# Mutations in a nanobody designed against the type IV pilin PilA

## The starting design

The starting design was a 112-residue nanobody (VHH) modelled against PilA, a type IV pilin from Enterobacteriaceae. All structures and changes in binding described here were computational predictions, and none was checked by experiment.

Target sequence: MGIIAILSAIGIPAYENYLRKAALTDLLQTFVPYRTAIELCALDHGGLTPCDGGSNGIPSPTTTRYLSAMSVAKGVVTLTGQESLNGLGVTLTPTWDNAEGVTGWQRVCTITGNSALQQACEDVFRVK

Starting nanobody: EVQLVESGGGLVQAGGSLRLSCVASGITISDHTMAWYRQPPGNERDWVATISDDSTTYADSVKGRFTVSRDNAKNTLYLQMNSLEPEDTATYYCWDGGVIIWGQGTLVTVSS

Predicted complex (target, then binder):
Amino acid sequence: MGIIAILSAIGIPAYENYLRKAALTDLLQTFVPYRTAIELCALDHGGLTPCDGGSNGIPSPTTTRYLSAMSVAKGVVTLTGQESLNGLGVTLTPTWDNAEGVTGWQRVCTITGNSALQQACEDVFRVK
Amino acid sequence: EVQLVESGGGLVQAGGSLRLSCVASGITISDHTMAWYRQPPGNERDWVATISDDSTTYADSVKGRFTVSRDNAKNTLYLQMNSLEPEDTATYYCWDGGVIIWGQGTLVTVSS
Repeated sequence: MGIIAILSAIGIPAYENYLRKAALTDLLQTFVPYRTAIELCALDHGGLTPCDGGSNGIPSPTTTRYLSAMSVAKGVVTLTGQESLNGLGVTLTPTWDNAEGVTGWQRVCTITGNSALQQACEDVFRVK
Repeated sequence: EVQLVESGGGLVQAGGSLRLSCVASGITISDHTMAWYRQPPGNERDWVATISDDSTTYADSVKGRFTVSRDNAKNTLYLQMNSLEPEDTATYYCWDGGVIIWGQGTLVTVSS
């Protein structure tokens, strides 16, 4: 009783921030297998055009506790958040080089009216 | 102002067919990645089908039975559902990945 009661009394805002960062990390970890599969698809086919979710070795779109919808179309990954990430969109676009394949990823985090979540998303997804 | 409205749901016997419509207003969907999701009663929302340009992909459970399509002149996304099974019973949602919005859903009930 004492430890749970103390955490409840002093930590509700910090606990909510912790949940957001955990949710963002979960979202990033959900993306990782798609990144790998897209990079392989692009090498195998010499480009990103056939690299859609559910084809060419790329997993089908999934949902998780924090991910309500996603797509992979021509290598571009779109993620829609839910729960503590409600209203968040993340777009991940591969950078293609004819000689080297996929050389990097551009990440855009979009949410209206929540600059703390916007910044946290950009920190976790390392938007440059 | 921007919204997606699904329609065409209802009660159908197993083996039957339905066509769902998702009409977009306040946006043009012609170059957006769009998808259908469904939420069976008491379960989580599951991916059904995605369309991007003319490319379509489907969940394994619906391949060969469902077809997603788009009519750009009517700004409408469709889901043709054939050979329906009781397991297809769910609320079906339209999703636009370009502006990241959901419709309110339309209920499909498949009786045995």

Residues are numbered sequentially along each chain, not by an antibody scheme.

The nanobody lay against a set of PilA strands and their neighbouring loops. In CDR3, W95 packed on target A69, M70, S71 and T78 and hydrogen-bonded to T80, while I100 covered target T78, T80 and G89. In CDR2, D53 formed a salt bridge with target K74, S55 hydrogen-bonded to target D52, and T57 bonded to the backbone of target G53.

The framework also took part. Its Y37 rested on target T63 and A69 and hydrogen-bonded to the M70 backbone, and the backbone of R45 bonded to target T63. Framework W47 lay on target S60 and P61, and W102 on target S68 and A69.

Each step mutated the best design so far and was compared with it.

## Step 1: W95Y

W95Y was predicted to destabilize the complex severely, and no reliable binding mode was found. The CDR3 tryptophan had spanned target A69, M70, S71 and T78 while hydrogen-bonding to T80. Tyrosine is also aromatic, but its smaller ring and differently placed polar group probably could not do both jobs.

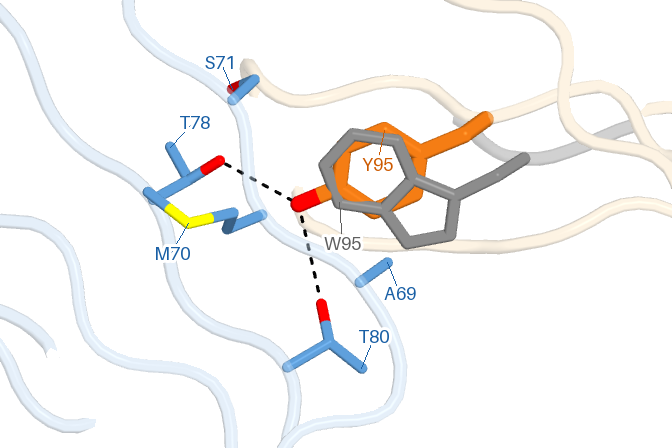
W95Y beside target A69, M70, S71, T78 and T80, with the old side chain in gray, the new one in orange and target residues in blue. Throughout, dashed lines are the polar contacts of just the one model drawn; the description keeps to bonds found in a majority of the models.

## Step 2: G98N

G98N was predicted to be neutral and was not kept. Neither glycine nor asparagine made lasting contact with PilA from this CDR3 position. Binder I100 lost its packing on target T78, at no evident cost.

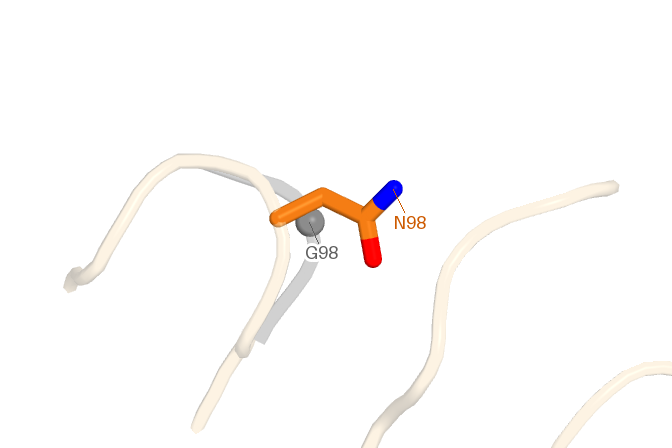
G98N, with no target residue near enough to be drawn.

## Step 3: S55K+T57L+I100N

S55K+T57L+I100N ranked far lower, and the nanobody could not be placed with confidence. The mutations removed the CDR2 hydroxyls that had bonded to target D52 and the G53 backbone, and put a polar amide where isoleucine had covered target T78, T80 and G89. Any of these could have contributed.

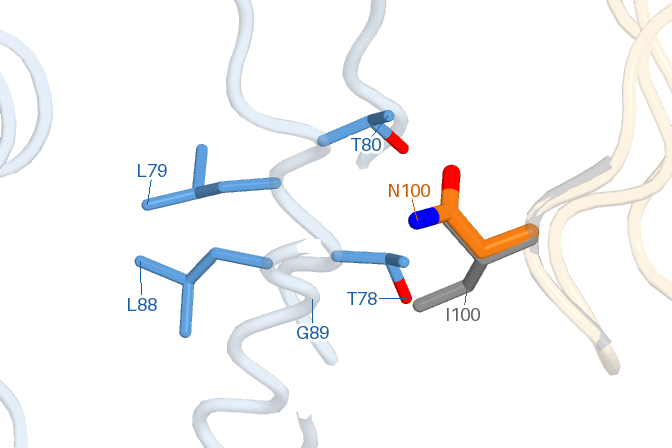
I100N near target T78, T80 and G89, with the variant laid onto the earlier design's pose.

## Step 4: T33N+S52R+G97V

Predicted binding was much weaker with T33N+S52R+G97V, and the pose was uncertain. The original residues, one in each CDR, had only grazed the target: T33 at S71 and A73, S52 at A73, and G97 at T78. All the replacements were larger, so crowding was a plausible cause, though no single mutation could be blamed.

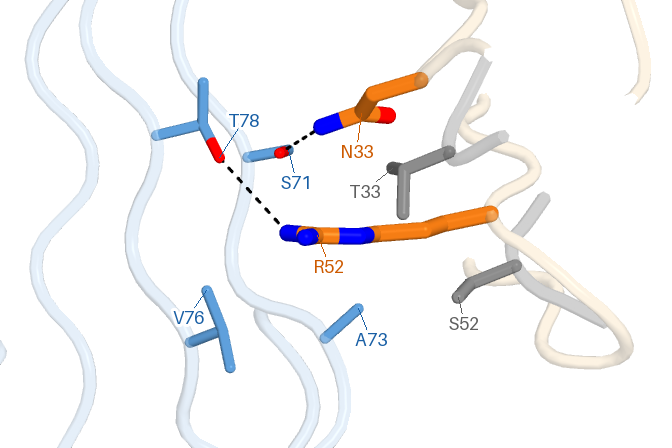
S52R and T33N near target S71, A73, V76 and T78.

## Step 5: T33R

T33R alone was predicted to be strongly deleterious and gave no dependable pose. Threonine had sat lightly against target S71 and A73. A long, charged arginine probably fitted poorly against these small, uncharged residues.

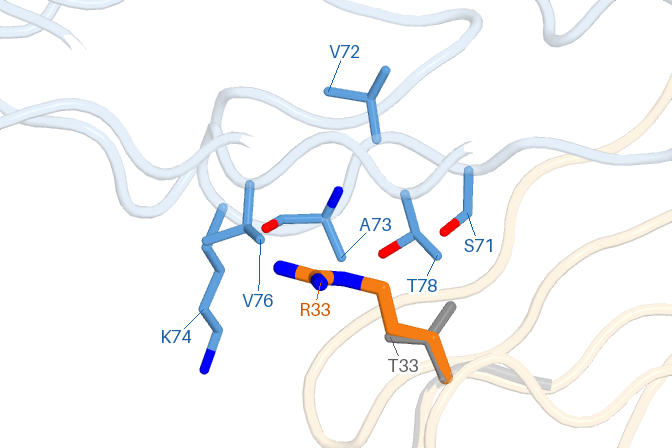
T33R near target S71, A73, K74 and T78, with the variant laid onto the earlier design's pose.

## Step 6: S52Y

S52Y scored below the best design so far, with no well-defined placement on PilA. The binder's serine had just reached target A73. The result suggested that this light contact left too little room for an aromatic ring.

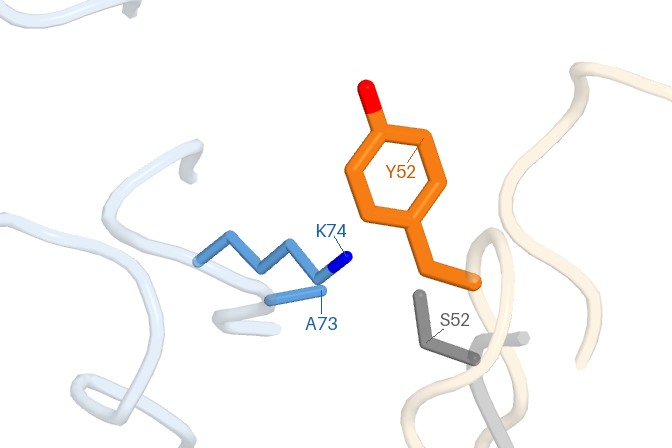
S52Y beside target A73 and K74.

## Step 7: D31S

D31S left predicted binding essentially unchanged and was not carried forward. This CDR1 position had no steady contact with PilA before or after, consistent with its charge mattering little to the interface.

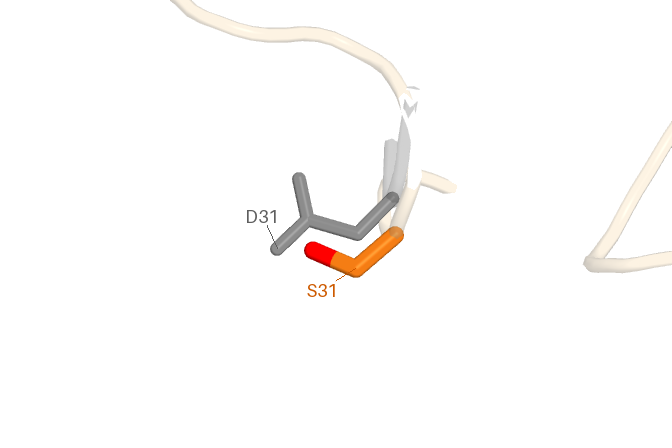
D31S, with no target residue within drawing range.

## Step 8: T33L+S55K+G97Y

T33L+S55K+G97Y was predicted to destabilize the complex greatly, and no trustworthy pose emerged. Leucine and tyrosine added bulk where the binder had skimmed target S71, A73 and T78. Lysine might in principle have paired with target D52, serine's former partner, but any such benefit did not rescue the combination.

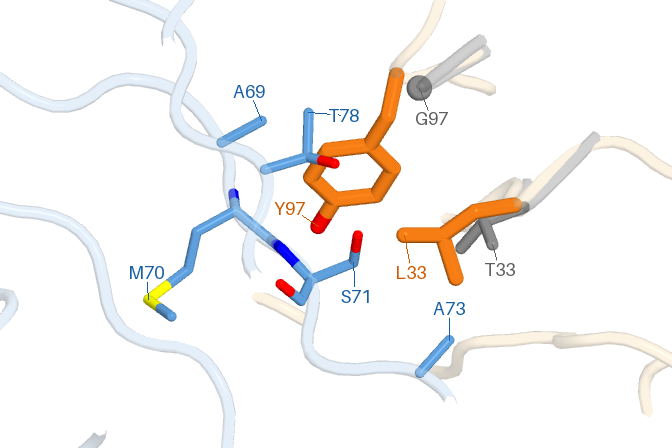
G97Y and T33L near target S71, A73 and T78, with the variant laid onto the earlier design's pose.

## Step 9: T50S+S55T+T57I

T50S+S55T+T57I ranked lower. In CDR2, S50 kept threonine's faint contact with target P61 but not with S71, and T55 merely brushed target D52, to which serine had hydrogen-bonded. I57 packed on target G53 and P61 in place of bonding to the G53 backbone. The new nonpolar contact apparently did not offset the combined losses.

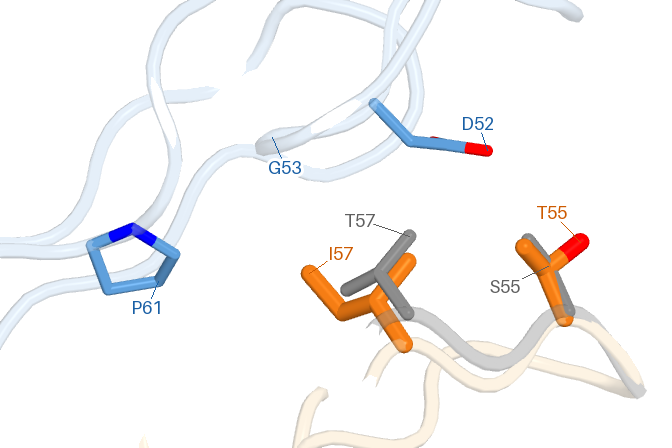
T57I and S55T beside target D52, G53 and P61.

## Step 10: T50P+D53Y+S55T

T50P+D53Y+S55T scored far below the best design so far and lacked a convincing pose. Tyrosine removed the charge that had paired with target K74, and threonine replaced the serine bonded to target D52. Proline, at a position close to target P61 and S71, may have distorted the CDR2 backbone. These effects could not be separated.

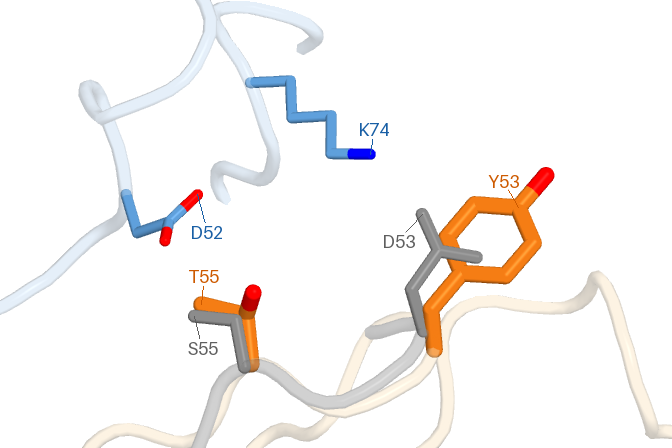
D53Y and S55T near target D52 and K74, with the variant laid onto the earlier design's pose.

## Step 11: I100N

On its own, I100N was predicted to be deleterious. Asparagine packed on target T80 and gained a hydrogen bond to it, but gave up isoleucine's contacts with target T78 and G89. Covering this patch seemed to be worth more than the added polar bond.

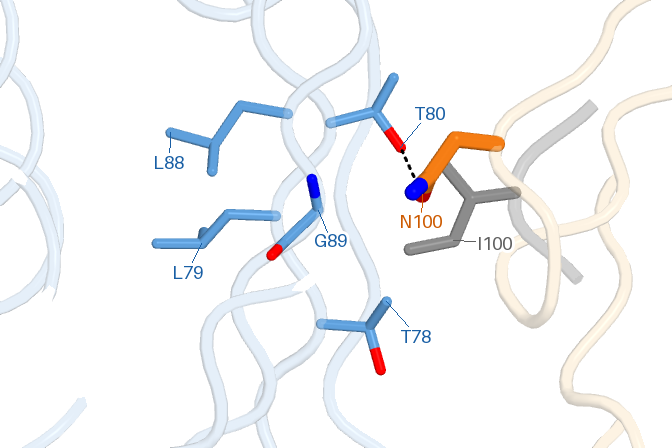
I100N beside target T78, L79, T80 and G89.

## Step 12: W95N

Predicted binding was far weaker with W95N, and the model did not settle on a pose. Asparagine can donate a hydrogen bond, as tryptophan had to target T80, but is too small to cover target A69, M70, S71 and T78. Together with W95Y, this pointed to a need for the broad indole ring.

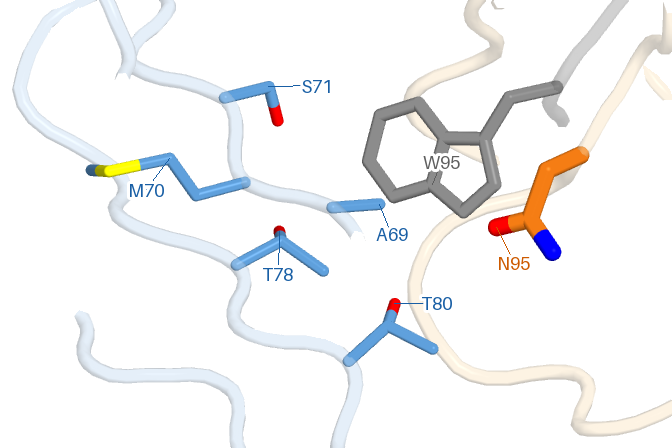
W95N beside target A69, M70, S71, T78 and T80.

## Step 13: T33V+S52A+I100H

T33V+S52A+I100H was predicted to stabilize the complex greatly and became the best design so far. V33 packed on target T78, whereas threonine had only grazed S71 and A73. A52 kept a light contact with target A73. H100 no longer packed on target T78, but still covered T80 and G89 and added hydrogen bonds to T80 and the L79 backbone.

Elsewhere, binder W95 gained packing on target T80, and binder T57 traded its bond to the target G53 backbone for packing on D52. Valine and alanine shed hydroxyls without adding bulk, which may have suited a close-fitting surface, but the gain could not be assigned to any one mutation.

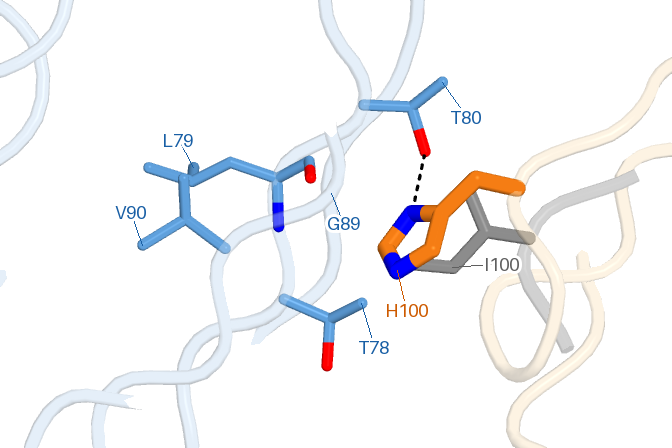
I100H beside target T78, L79, T80, G89 and V90.

## Step 14: H100K

H100K ranked much lower, and its placement was unreliable. Histidine had laid a compact ring on target T80 and G89 while bonding to T80 and the L79 backbone. A flexible, charged lysine was probably a poor match for this uncharged strand surface.

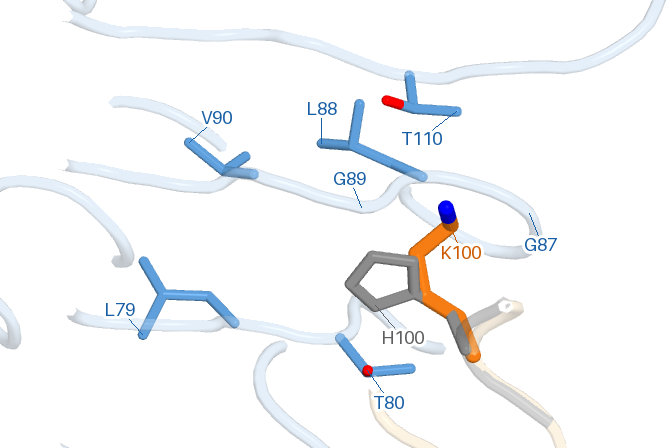
H100K near target L79, T80, G89 and V90, with the variant laid onto the earlier design's pose.

## Step 15: H100P

H100P was predicted to be roughly neutral, and histidine was retained. Proline made none of histidine's hydrogen bonds, yet still packed on target T80 and G89. This suggested that the bonds were dispensable when another compact ring covered the same patch.

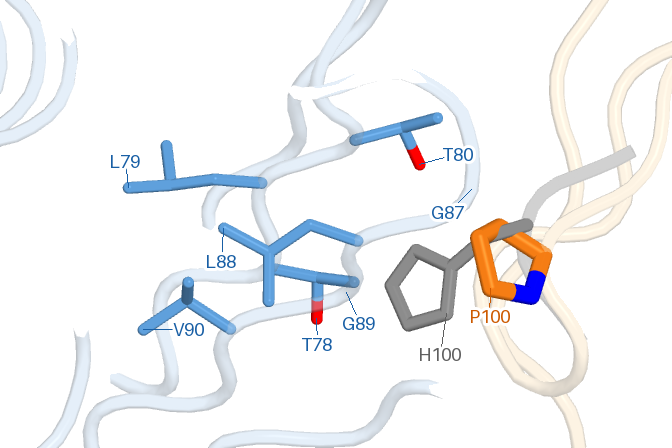
H100P beside target T78, L79, T80 and G89.

## Step 16: D53E+D54E+G97D

D53E+D54E+G97D was predicted to be highly deleterious. In the best design so far, binder D53 and D54 both touched target K74 only lightly. E53 lost that contact, E54 remained marginal, and binder T57 stopped packing on target D52.

D97 packed on target T78 and hydrogen-bonded to S71 and T78, where glycine had made little contact. Partly burying a carboxylate without a positive partner may have cost more than these bonds returned, although this mutation was not tested alone.

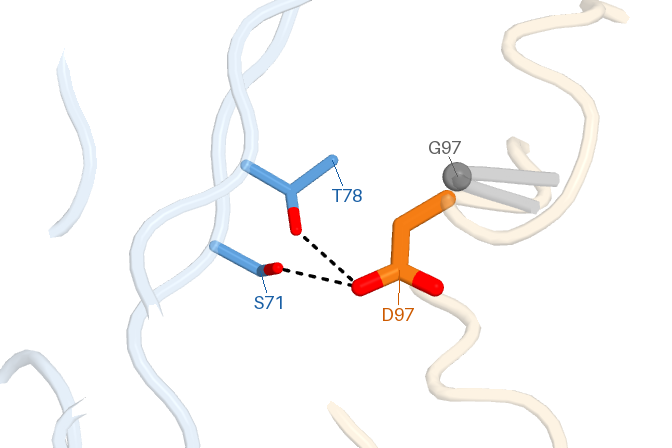
G97D beside target S71 and T78.

## Step 17: S55L

S55L scored about level with the best design so far and was not adopted. Leucine replaced serine's hydrogen bond to target D52 with packing on target D52 and A73, while binder T57 lost its own contact with D52. The gains and losses appeared to cancel.

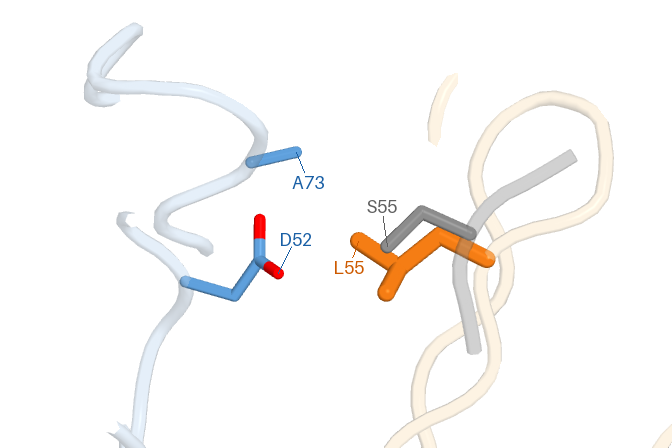
S55L beside target D52 and A73.

## Step 18: H100N

H100N made predicted binding much weaker and left the pose in doubt. Asparagine could in principle have mimicked histidine's bonds to target T80 and the L79 backbone, but it had no ring to lay over T80 and G89. As with I100N, hydrogen-bonding ability seemed insufficient here.

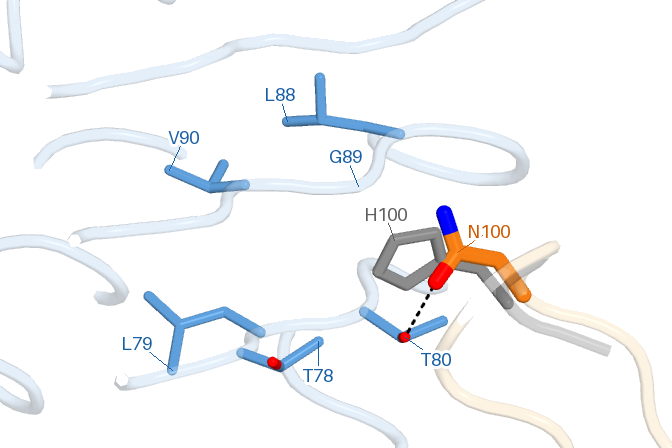
H100N beside target T78, L79, T80 and G89.

## Step 19: D53T

D53T scored above the best design so far and was kept. The aspartate had only brushed target K74, and threonine made no steady contact with PilA. Binder S55 also lost its hydrogen bond to target D52, so these changes did not explain the gain. In the resulting model, binder D54 packed on target K74 and formed a salt bridge with it, which may have reflected a better arrangement of CDR2.

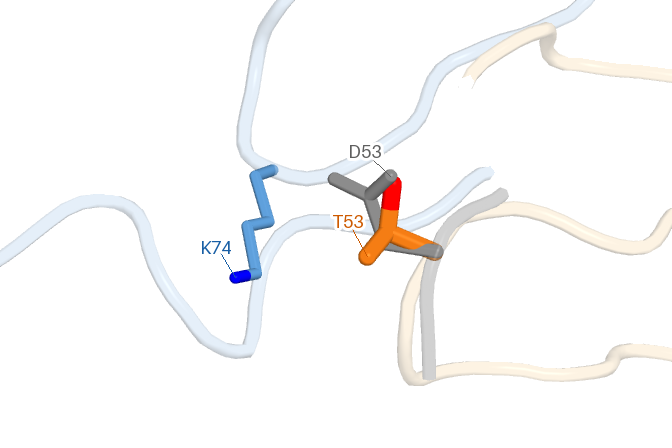
D53T near target K74.

## The resulting design

The best design overall carried T33V+S52A+D53T+I100H. It ranked far higher than the starting design, and its interface was predicted with confidence.

Final nanobody: EVQLVESGGGLVQAGGSLRLSCVASGITISDHVMAWYRQPPGNERDWVATIATDSTTYADSVKGRFTVSRDNAKNTLYLQMNSLEPEDTATYYCWDGGVHIWGQGTLVTVSS

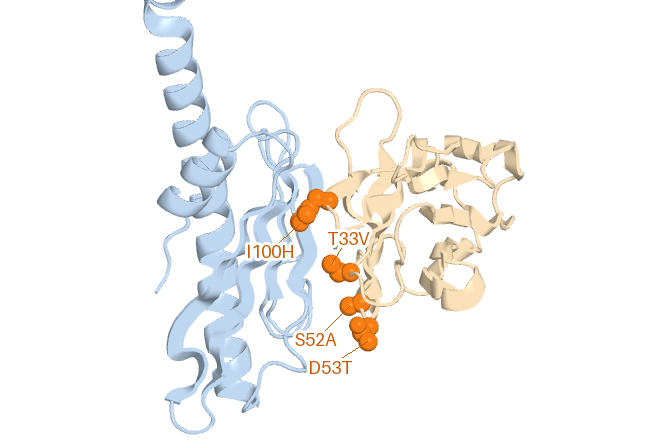
The whole final complex, with the target in pale blue, the binder in pale orange and the side chains that differ from the start as orange spheres.

## What the predictions favored against PilA

The predictions favored close packing across the PilA strands. Binder W95 was central, covering target A69, M70, S71, T78 and T80 and hydrogen-bonding to T80, and neither tyrosine nor asparagine could replace it. Position 100 was best served by a compact ring, histidine or proline, over target T80 and G89. The best design also had valine at 33 against target T78 and alanine at 52, both introduced together with H100.

Framework aromatics, which were never varied, supplied much of the remaining interface. Y37 packed on target A69 and bonded to the M70 backbone, W47 lay on target S60 and P61, and W102 packed on target S68 and A69 and bonded to S68. In CDR2, D54 paired with target K74, and threonine was preferred to aspartate at binder position 53.

The predictions argued against arginine at binder position 33, tyrosine at 52, and lysine or asparagine at 100. Every variant that replaced G97 also ranked far lower, though each carried other mutations. Overall, they favored side chains that fitted the surface closely, and disfavored added bulk at tight positions or hydrogen bonds gained at the expense of packing.